# Mutating an antibody against a spike base protein

The target is an RCAP_Rcc01079 family spike base protein from Alphaproteobacteria: MKDKAIHISRHNGSPGENLWPITPSDDADLAFVTRGLYVGGDGDLMVIPWNGGELGDPVPIVGVLAGSLLPFRVARVLATGTTATNIVGID

The starting antibody Fv (heavy and light residues prefixed H: and L:, target residues unprefixed, each chain numbered sequentially): VH: QVQLVQSGSELKKPGASVKVSCKASEYGSTIKFLNWVKQAPGQGFEWMGWIYTETGAPTYAQGFTGRFVFSLDTSVSTAYLQISSLKAEDTATYYCANMDDNEFDYWGQGTTVTVSS VL: DVVMTQTPPSLPVNPGEPASISCRSSQSLLRPNAPYQLHWYLQKPGQSPQLLIYKLSNRASGVPDRFSGSGSGTDFTLKISWVEAEDVGVYFCSQYIHNLVTFGGGTKLEIK

The predicted pose of the binder on its target:
């Protein structure tokens, strides 16, 4: 398998190479800070954005439509305030 | 076991202020979104908003963005609802409640505030 | 805003008879592949509210199986297969959508 992009440095705007399901948690940060989120089921997200590792305030993202791709760097997806489903982290 | 214990009932005049307290017996990882809910006499419930207990950041429902202030004092594990410039329409029982998984799992016993001249 | 309308406002029932309480939302609460964020609470006389049914049809811990929740779209129902004296109180539905909680107006269940 050949990779035509092998000579291009990776940055925050690059296409995602790692995808993982996110289980919302009020207690734990994500294993990795995202470069984006995919949302498969309509709803709200309650997130803590990446802010240099400081414990931040929760930020609601209201009314996310199914199939949305959100280009946000997120450190935690909280269970409380999240009604969206099938949340996939992108790194 | 989560327990929410509220301060006693208050009788106030219009224009005064009141500060309702809500003390948690088990504070920290189990109580992260402490909500305030208003129940006017003979009426249903009206959600006022919450405070995120890890940072003290409040979120207010529309209609409660003015005279209402949520605060948290972690040194005594107590949340507060302050209502300034009291009006007759503020006469109600105010509940604190924990939100877990988008429903209210534990409620305080309620604090009745009566505003009359 | 999502308005929750409960009927009836008062429900006198003889012990041992069934009861049914309706809750209607001004917008559909249906979400693809997601549970309804529609909950039921009971406030017994002189007490604070307690959770009965969460996410449409799930009974909270300690709630008897004579209580059941159902519905879809905008129309939701709490049923009591047979009413006991301990069931008296005010029943409220609630919903959560768009970072906003709203409650129904309540249904007072009384023993005839």
């Amino acid at each position: 398998m050949k990779d035509k992009a092998i000579h291009i440095s990776r940055h925050n705007g690059s296409p995602g190479e790692n995808l993982w399901p996110i289980t919302p948690s009020d207690d734990a940060d994500l294993a990795f800070v995202t470069r984006g989120l995919y949302v498969g089921g309509d709803g709200d997200l309650m997130v803590i954005p990446w802010n240099g590792g400081e414990l931040g305030d929760p930020v609601p993202i209201v009314g996310v439509l199914a199939g949305s791709l959100l280009p946000f760097r997120v450190a935690r997806v909280l269970a409380t305030g999240t009604t969206a489903t099938n949340i996939v982290g992108i790194d | 076991q989560v327990q929410l214990v509220q301060s006693g009932s208050e009788l106030k005049k219009p224009g005064a202020s009141v500060k309702v307290s809500c003390k948690a017996s088990e504070y920290g990882s189990t109580i992260k979104f402490l909500n305030w809910v208003k129940q006017a006499p003979g009426q249903g419930f009206e959600w006022m908003g919450w405070i995120y207990t890890e940072t003290g950041a409040p979120t207010y429902a529309q209609g409660f963005t003015g005279r209402f202030v949520f605060s948290l004092d972690t040194s005594v594990s107590t949340a507060y609802l302050q209502i300034s410039s009291l009006k007759a329409e503020d006469t109600a029982t105010y509940y604190c409640a924990n939100m877990d998984d988008n429903e209210f799992d534990y409620w305080g016993q309620g604090t009745t505030v009566t505003v009359s001249s | 805003d999502v308005v929750m309308t409960q009927t009836p406002p008062s429900l006198p029932v003889n012990p041992g008879e069934p009861a049914s309480i309706s809750c209607r939302s001004s917008q559909s609460l249906l979400r693809p592949n997601a549970p309804y964020q529609l909950h039921w609470y009971l406030q017994k006389p002189g007490q604070s509210p307690q959770l009965l049914i969460y996410k449409l049809s799930n009974r909270a811990s300690g709630v008897p199986d004579r209580f059941s929740g159902s519905g879809s779209g905008t129309d939701f129902t709490l049923k009591i297969s047979w009413v006991e004296a301990e069931d008296v109180g005010v029943y409220f539905c609630s919903q959560y959508i768009h970072n906003l909680v709203t409650f129904g107006g309540g249904t007072k269940l009384e023993i005839k």

All structures and binding effects here are computed estimates, with no experimental test behind them.

## 1. H:Ala57→Leu

Q: Does H:Ala57→Leu strengthen or weaken the complex?

A: Neither, by prediction. Leucine rests against Asp57 just as alanine does, and its extra hydrocarbon probably gains little beside a charged residue. The starting design remains the parent sequence, the baseline for the next mutant.

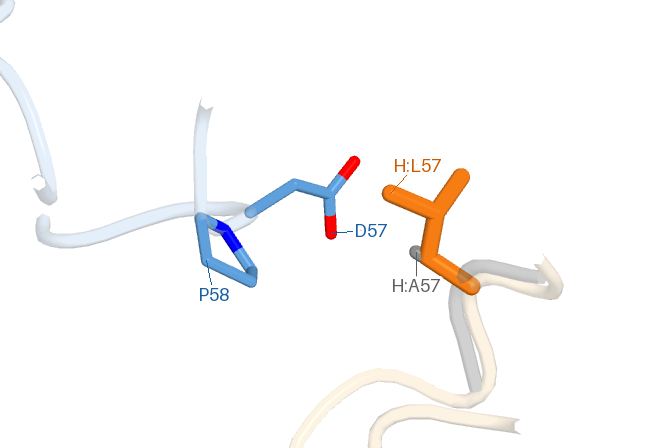
H:Ala57→Leu beside Asp57 and Pro58, with the old side chain gray, the new one orange and target residues blue. Here and below, any dashes link polar atoms that lie close in one sampled model; the text goes by what most predictions agree on, which may be fewer bonds.

## 2. H:Thr55→Phe

Q: Is H:Thr55→Phe a favourable change for binding?

A: No, it is predicted to be unfavourable. Threonine touches Leu55 and hydrogen-bonds to Asp57, a bond phenylalanine's side chain cannot make. The mutant's pose is too uncertain to confirm that explanation.

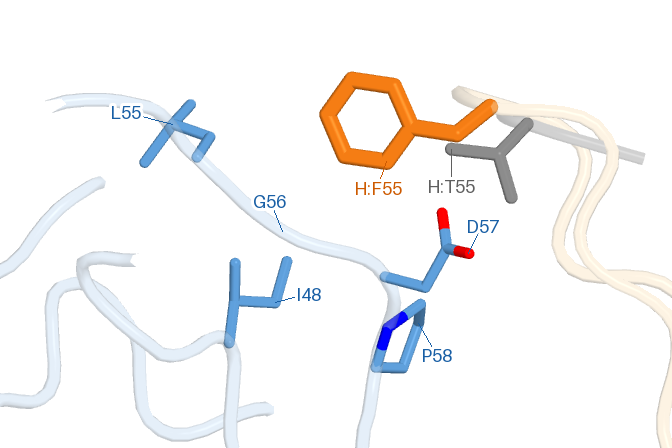
H:Thr55→Phe near Ile48, Leu55 and Asp57.

## 3. L:Ala34→Ser and L:Tyr96→Phe

Q: Do L:Ala34→Ser and L:Tyr96→Phe strengthen the antibody's hold?

A: Yes, predicted binding strengthens greatly. Where alanine only grazes Thr85, serine hydrogen-bonds to it and to the Asp42 backbone. Its CDR-L1 neighbours L:Pro32 and L:Asn33 gain hydrogen bonds, while L:Arg31 loses its own. Either ring at L:96 lies against Gly81 and Thr83. This mutant cannot separate the mutations, and both enter the parent sequence.

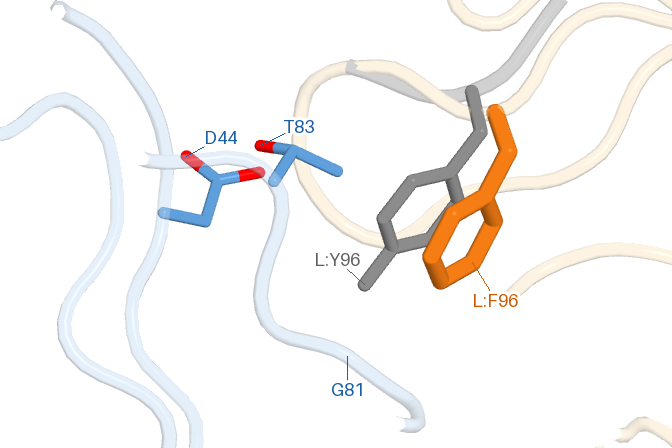
L:Tyr96→Phe with Asp44, Gly81 and Thr83.

## 4. H:Asp101→Asn

Q: Is the H:Asp101→Asn mutant going to bind worse?

A: No, it is predicted to bind better, and becomes the parent sequence. Both residues only brush Thr80, although L:Asn99 gains contact with Gly81. Removing a negative charge may suit this aspartate-rich surface.

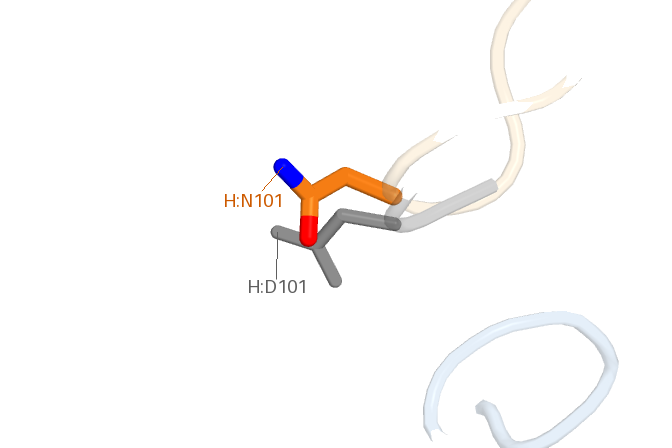
H:Asp101→Asn, with no target residue close enough to show.

## 5. H:Asp100→Thr and L:Ser34→Asn

Q: How do H:Asp100→Thr and L:Ser34→Asn look for binding?

A: Poor: modelled binding deteriorates. Threonine removes a negative charge near Asp26, and asparagine keeps serine's hydrogen bonds. However, L:Pro32 and L:Asn33 lose their bonds to the backbones of Asp42 and Gly40. That may be the cost, though neither mutation can be singled out.

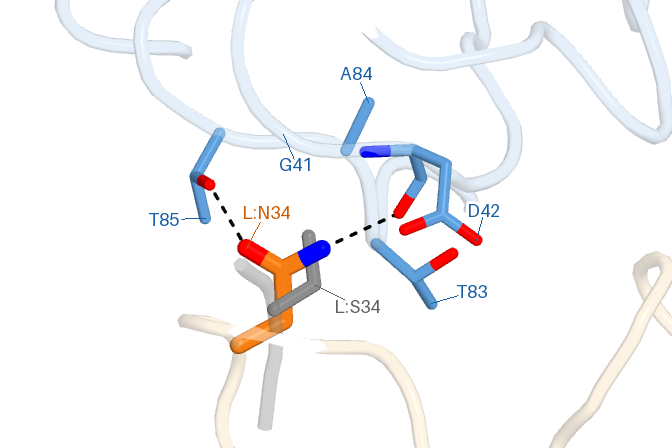
L:Ser34→Asn among Asp42, Thr83 and Thr85.

## 6. L:Gln37→Leu

Q: What happens to binding with L:Gln37→Leu?

A: It is predicted to fall sharply. Glutamine sits against Thr83, which leucine scarcely reaches. A shorter, nonpolar side chain may fit poorly here, but the contact change hardly explains so large a drop.

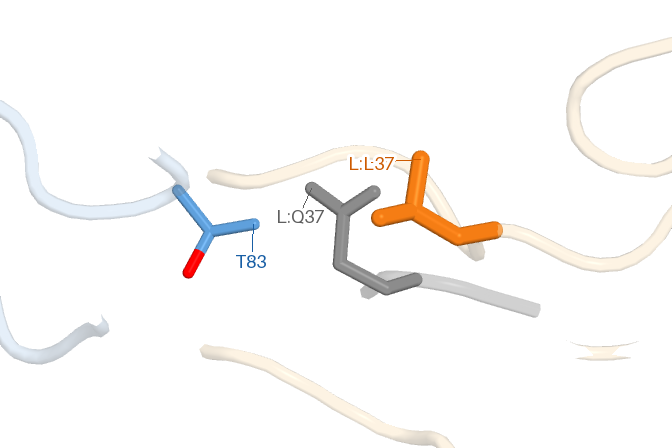
L:Gln37→Leu beside Thr83.

## 7. H:Trp50→Phe

Q: Does H:Trp50→Phe strengthen or weaken the complex?

A: It weakens the modelled complex. Tryptophan leans on Met46, whereas phenylalanine finds no lasting contact, and L:Asn99 loses its packing against Gly81. The larger ring seems necessary to reach the methionine.

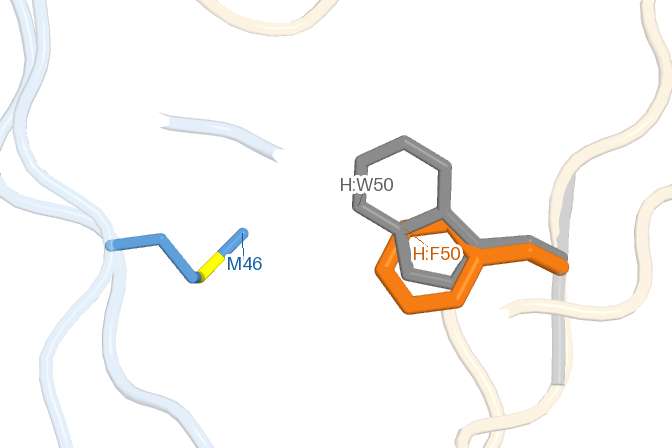
H:Trp50→Phe near Met46.

## 8. H:Ser29→Phe and L:Asn99→Ser

Q: Are H:Ser29→Phe and L:Asn99→Ser favourable together?

A: No, the prediction is unfavourable. H:29 loses only a glancing contact with Asp27. L:Asn99 hydrogen-bonds to Asp44 and the Gly81 backbone, while serine merely skims Met46 and Pro60. Losing that bridge is a plausible cause, but either mutation could contribute.

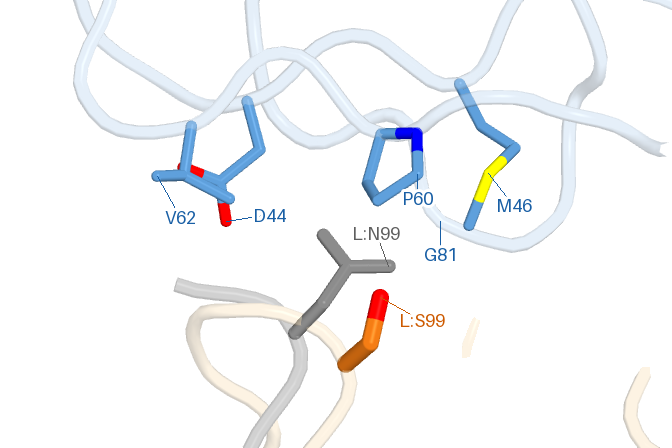
L:Asn99→Ser with Asp44, Met46, Pro60 and Gly81.

## 9. L:Arg31→Ser

Q: Does L:Arg31→Ser tighten the antibody's grip?

A: No, predicted binding gets weaker. Arginine lies against Asp42; serine hardly touches it, and L:Pro32 loses its hold there too. The long, positive side chain may steady CDR-L1 against this acidic residue.

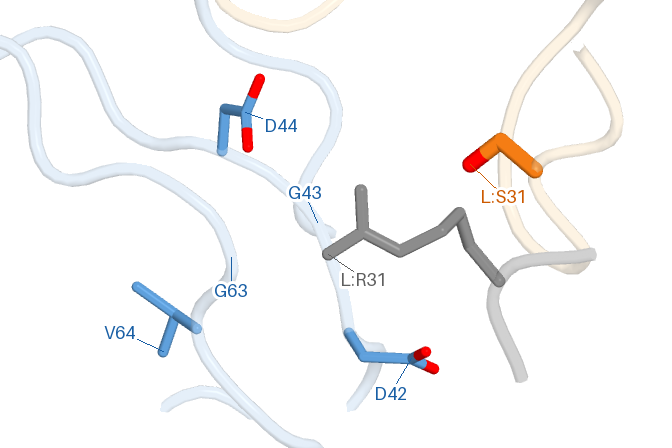
L:Arg31→Ser near Asp42, Asp44 and Gly63.

## 10. H:Asn102→Thr

Q: Will the H:Asn102→Thr mutant bind worse?

A: Yes, it is expected to. Asparagine's amide hydrogen-bonds to the backbone of Gly81 and Thr82, while the shorter threonine just grazes Thr83. H:Asn101 picks up bonds to this loop, apparently without making up the loss, and L:Asn99 loses its bonds to Asp44.

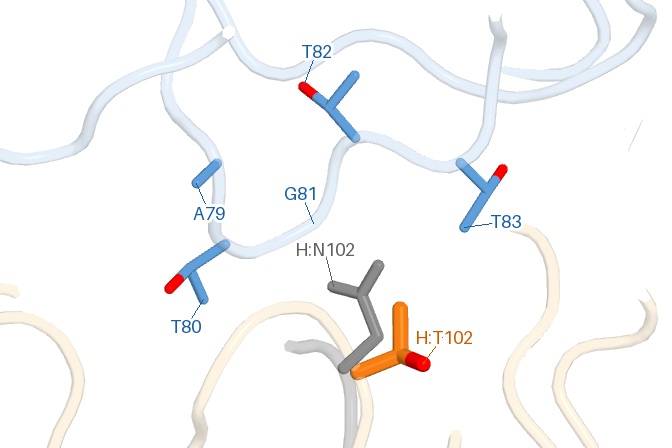
H:Asn102→Thr along the loop from Ala79 to Thr83.

## 11. L:Ser34→Ala

Q: How does L:Ser34→Ala look for binding?

A: Poor: computed binding declines. Removing the hydroxyl removes its bonds to Asp42 and Thr85, and L:Pro32, L:Asn33 and L:Asn99 also lose hydrogen bonds. This reversal isolates serine, supporting a role for it in mutant 3's gain.

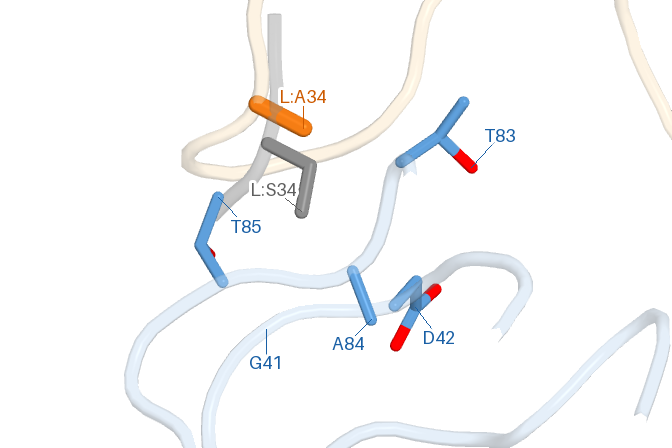
L:Ser34→Ala beside Asp42, Thr83 and Thr85.

## 12. L:Asn33→Ser

Q: What happens to binding with L:Asn33→Ser?

A: It is predicted to go down. Serine keeps the backbone bond to Thr85 and finds Gly41 and Asp42, but gives up asparagine's bond to the Gly40 backbone. L:Arg31 and L:Pro32 also lose contacts with Asp42, suggesting that this loop works as a unit.

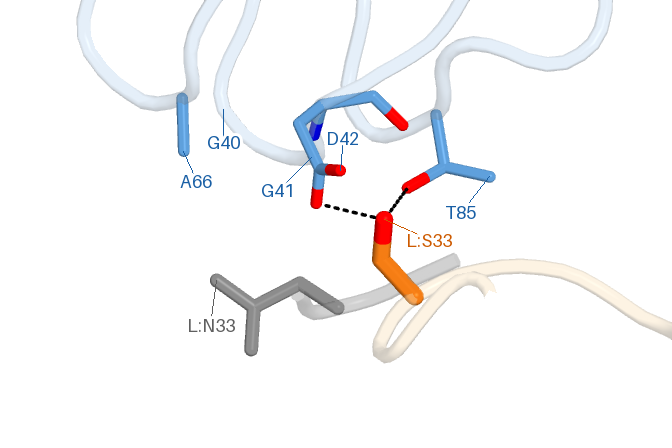
L:Asn33→Ser with Gly40, Gly41, Asp42 and Thr85.

## 13. L:Ser34→Ala and L:Phe96→Tyr

Q: Do L:Ser34→Ala and L:Phe96→Tyr strengthen or weaken the complex?

A: They weaken it in the prediction. Serine's hydrogen bonds vanish again, while tyrosine covers Gly81 and Thr83 as phenylalanine does. The outcome resembles that of alanine alone, so any benefit from L:Phe96 remains unproven.

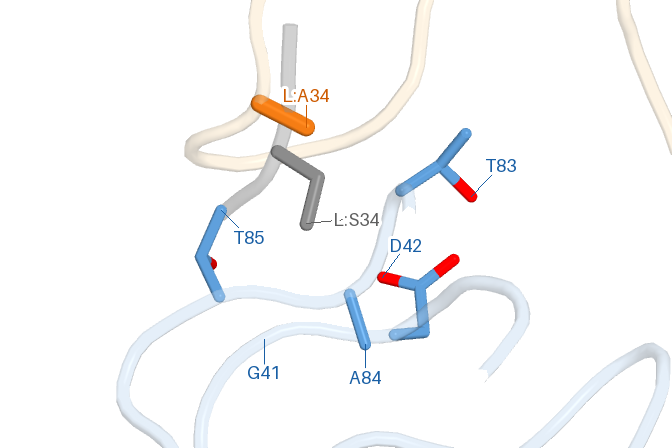
L:Ser34→Ala in the double mutant, near Asp42 and Thr85.

## 14. L:Ser34→Phe

Q: Is L:Ser34→Phe a favourable change?

A: No, it is modelled as unfavourable. The ring presses against Thr83 and Thr85 but forfeits serine's hydrogen bonds, and L:Pro32 loses its bond to Asp42. Bulk appears a poor substitute for polar contacts here.

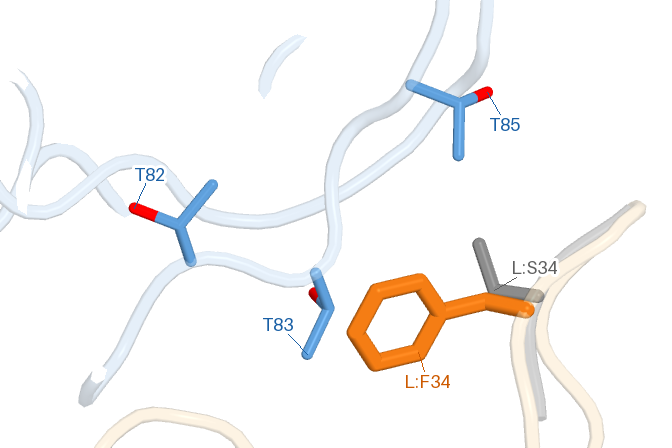
L:Ser34→Phe near Thr82, Thr83 and Thr85, with the previous antibody overlaid on the new pose.

## 15. H:Phe33→Trp

Q: Does H:Phe33→Trp strengthen the hold on the target?

A: No, predicted binding stays roughly level. Tryptophan keeps Met46 and Thr80, trades Leu78 for Pro58 and hydrogen-bonds to Asp26. Meanwhile L:Asn99 loses its hydrogen bonds, perhaps cancelling any gain. The parent sequence keeps phenylalanine.

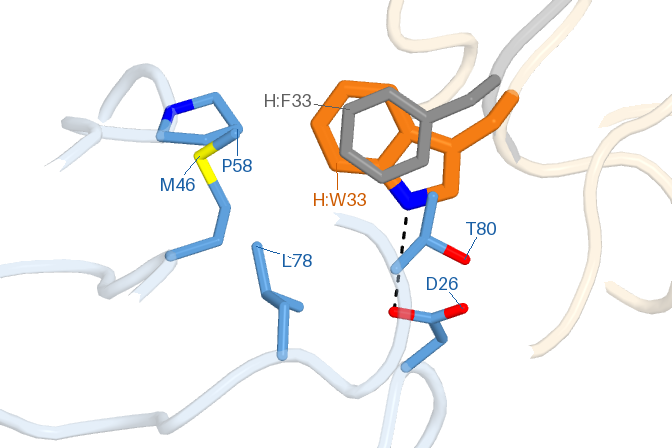
H:Phe33→Trp among Asp26, Met46, Pro58, Leu78 and Thr80.

## 16. L:His98→Asp

Q: Is the L:His98→Asp mutant going to bind worse?

A: No, it is predicted to bind better, and becomes the parent sequence. Both residues touch Val62 and bond to Asp44 through their backbone, and L:Asn99 now reaches Val62 too. Yet aspartate puts a negative charge beside Asp44, so the contacts do not readily explain the gain.

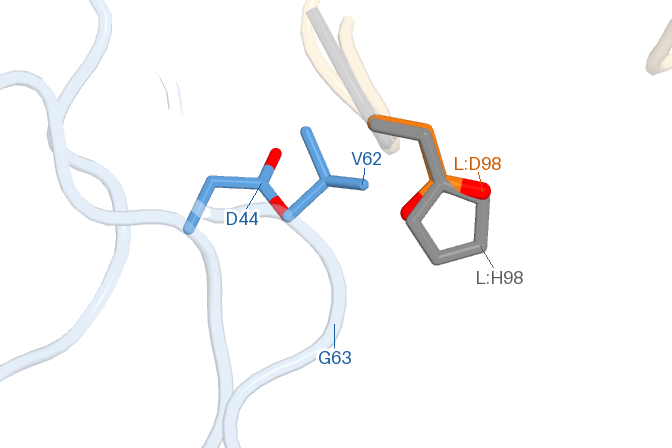
L:His98→Asp with Asp44, Val62 and Gly63.

## 17. H:Tyr52→Gln

Q: How does H:Tyr52→Gln look for binding?

A: Poor: predicted binding deteriorates. Tyrosine spans Pro58 and Leu78, while glutamine keeps only Pro58, and H:Thr55 lets go of Asp57. A broad ring probably covers this hydrophobic patch better than a flexible amide.

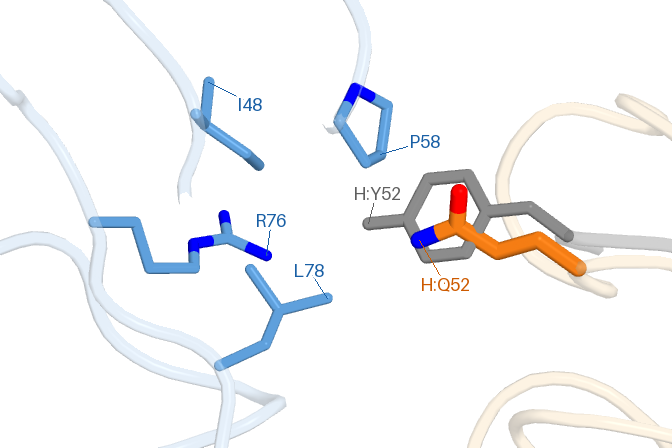
H:Tyr52→Gln near Ile48, Pro58, Arg76 and Leu78.

## 18. L:Asn99→Tyr

Q: What happens to binding with L:Asn99→Tyr?

A: It is expected to drop steeply. Tyrosine settles against Met46, Pro60 and Gly81, but asparagine's hydrogen bonds to Asp44 and Gly81 disappear. Together with mutant 8, this suggests that the site needs a compact polar bridge.

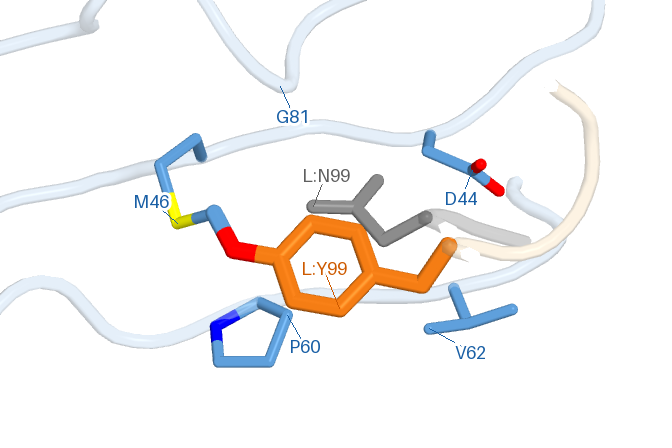
L:Asn99→Tyr among Asp44, Met46, Pro60 and Gly81.

## What this target wants

The best design is mutant 16, which carries H:Asp101→Asn, L:Ala34→Ser, L:Tyr96→Phe and L:His98→Asp. It is predicted to bind far better than the starting antibody, with a confidently modelled interface.

Its sequence: VH: QVQLVQSGSELKKPGASVKVSCKASEYGSTIKFLNWVKQAPGQGFEWMGWIYTETGAPTYAQGFTGRFVFSLDTSVSTAYLQISSLKAEDTATYYCANMDNNEFDYWGQGTTVTVSS VL: DVVMTQTPPSLPVNPGEPASISCRSSQSLLRPNSPYQLHWYLQKPGQSPQLLIYKLSNRASGVPDRFSGSGSGTDFTLKISWVEAEDVGVYFCSQFIDNLVTFGGGTKLEIK

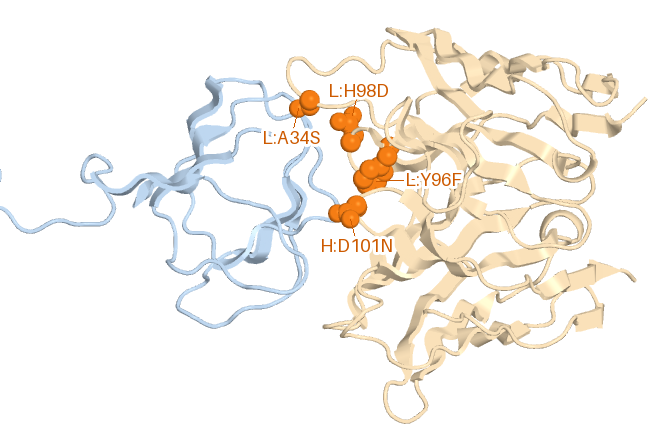
The final complex, with the target pale blue, the antibody pale orange and the mutated side chains as orange spheres.

The predictions favour compact polar side chains that hydrogen-bond to the target's loops: L:Asn33 to Gly40, L:Ser34 to Asp42 and Thr85, L:Asn99 to Asp44 and Gly81, and H:Asn102 to Gly81 and Thr82. Longer polar residues support them, with L:Arg31 against Asp42 and L:Gln37 against Thr83.

Over the hydrophobic patch of Met46, Pro58 and Leu78, they favour aromatic rings: H:Trp50, H:Tyr52, and phenylalanine or tryptophan at H:33. They also prefer H:Asn101 and L:Asp98, so charge is best judged site by site.

They argue against putting large rings at H:55, L:34 or L:99, shrinking the rings at H:50 or H:52, and shortening the polar side chains that reach the target's loops. Leucine at L:37 and tyrosine at L:99 carry the largest predicted costs.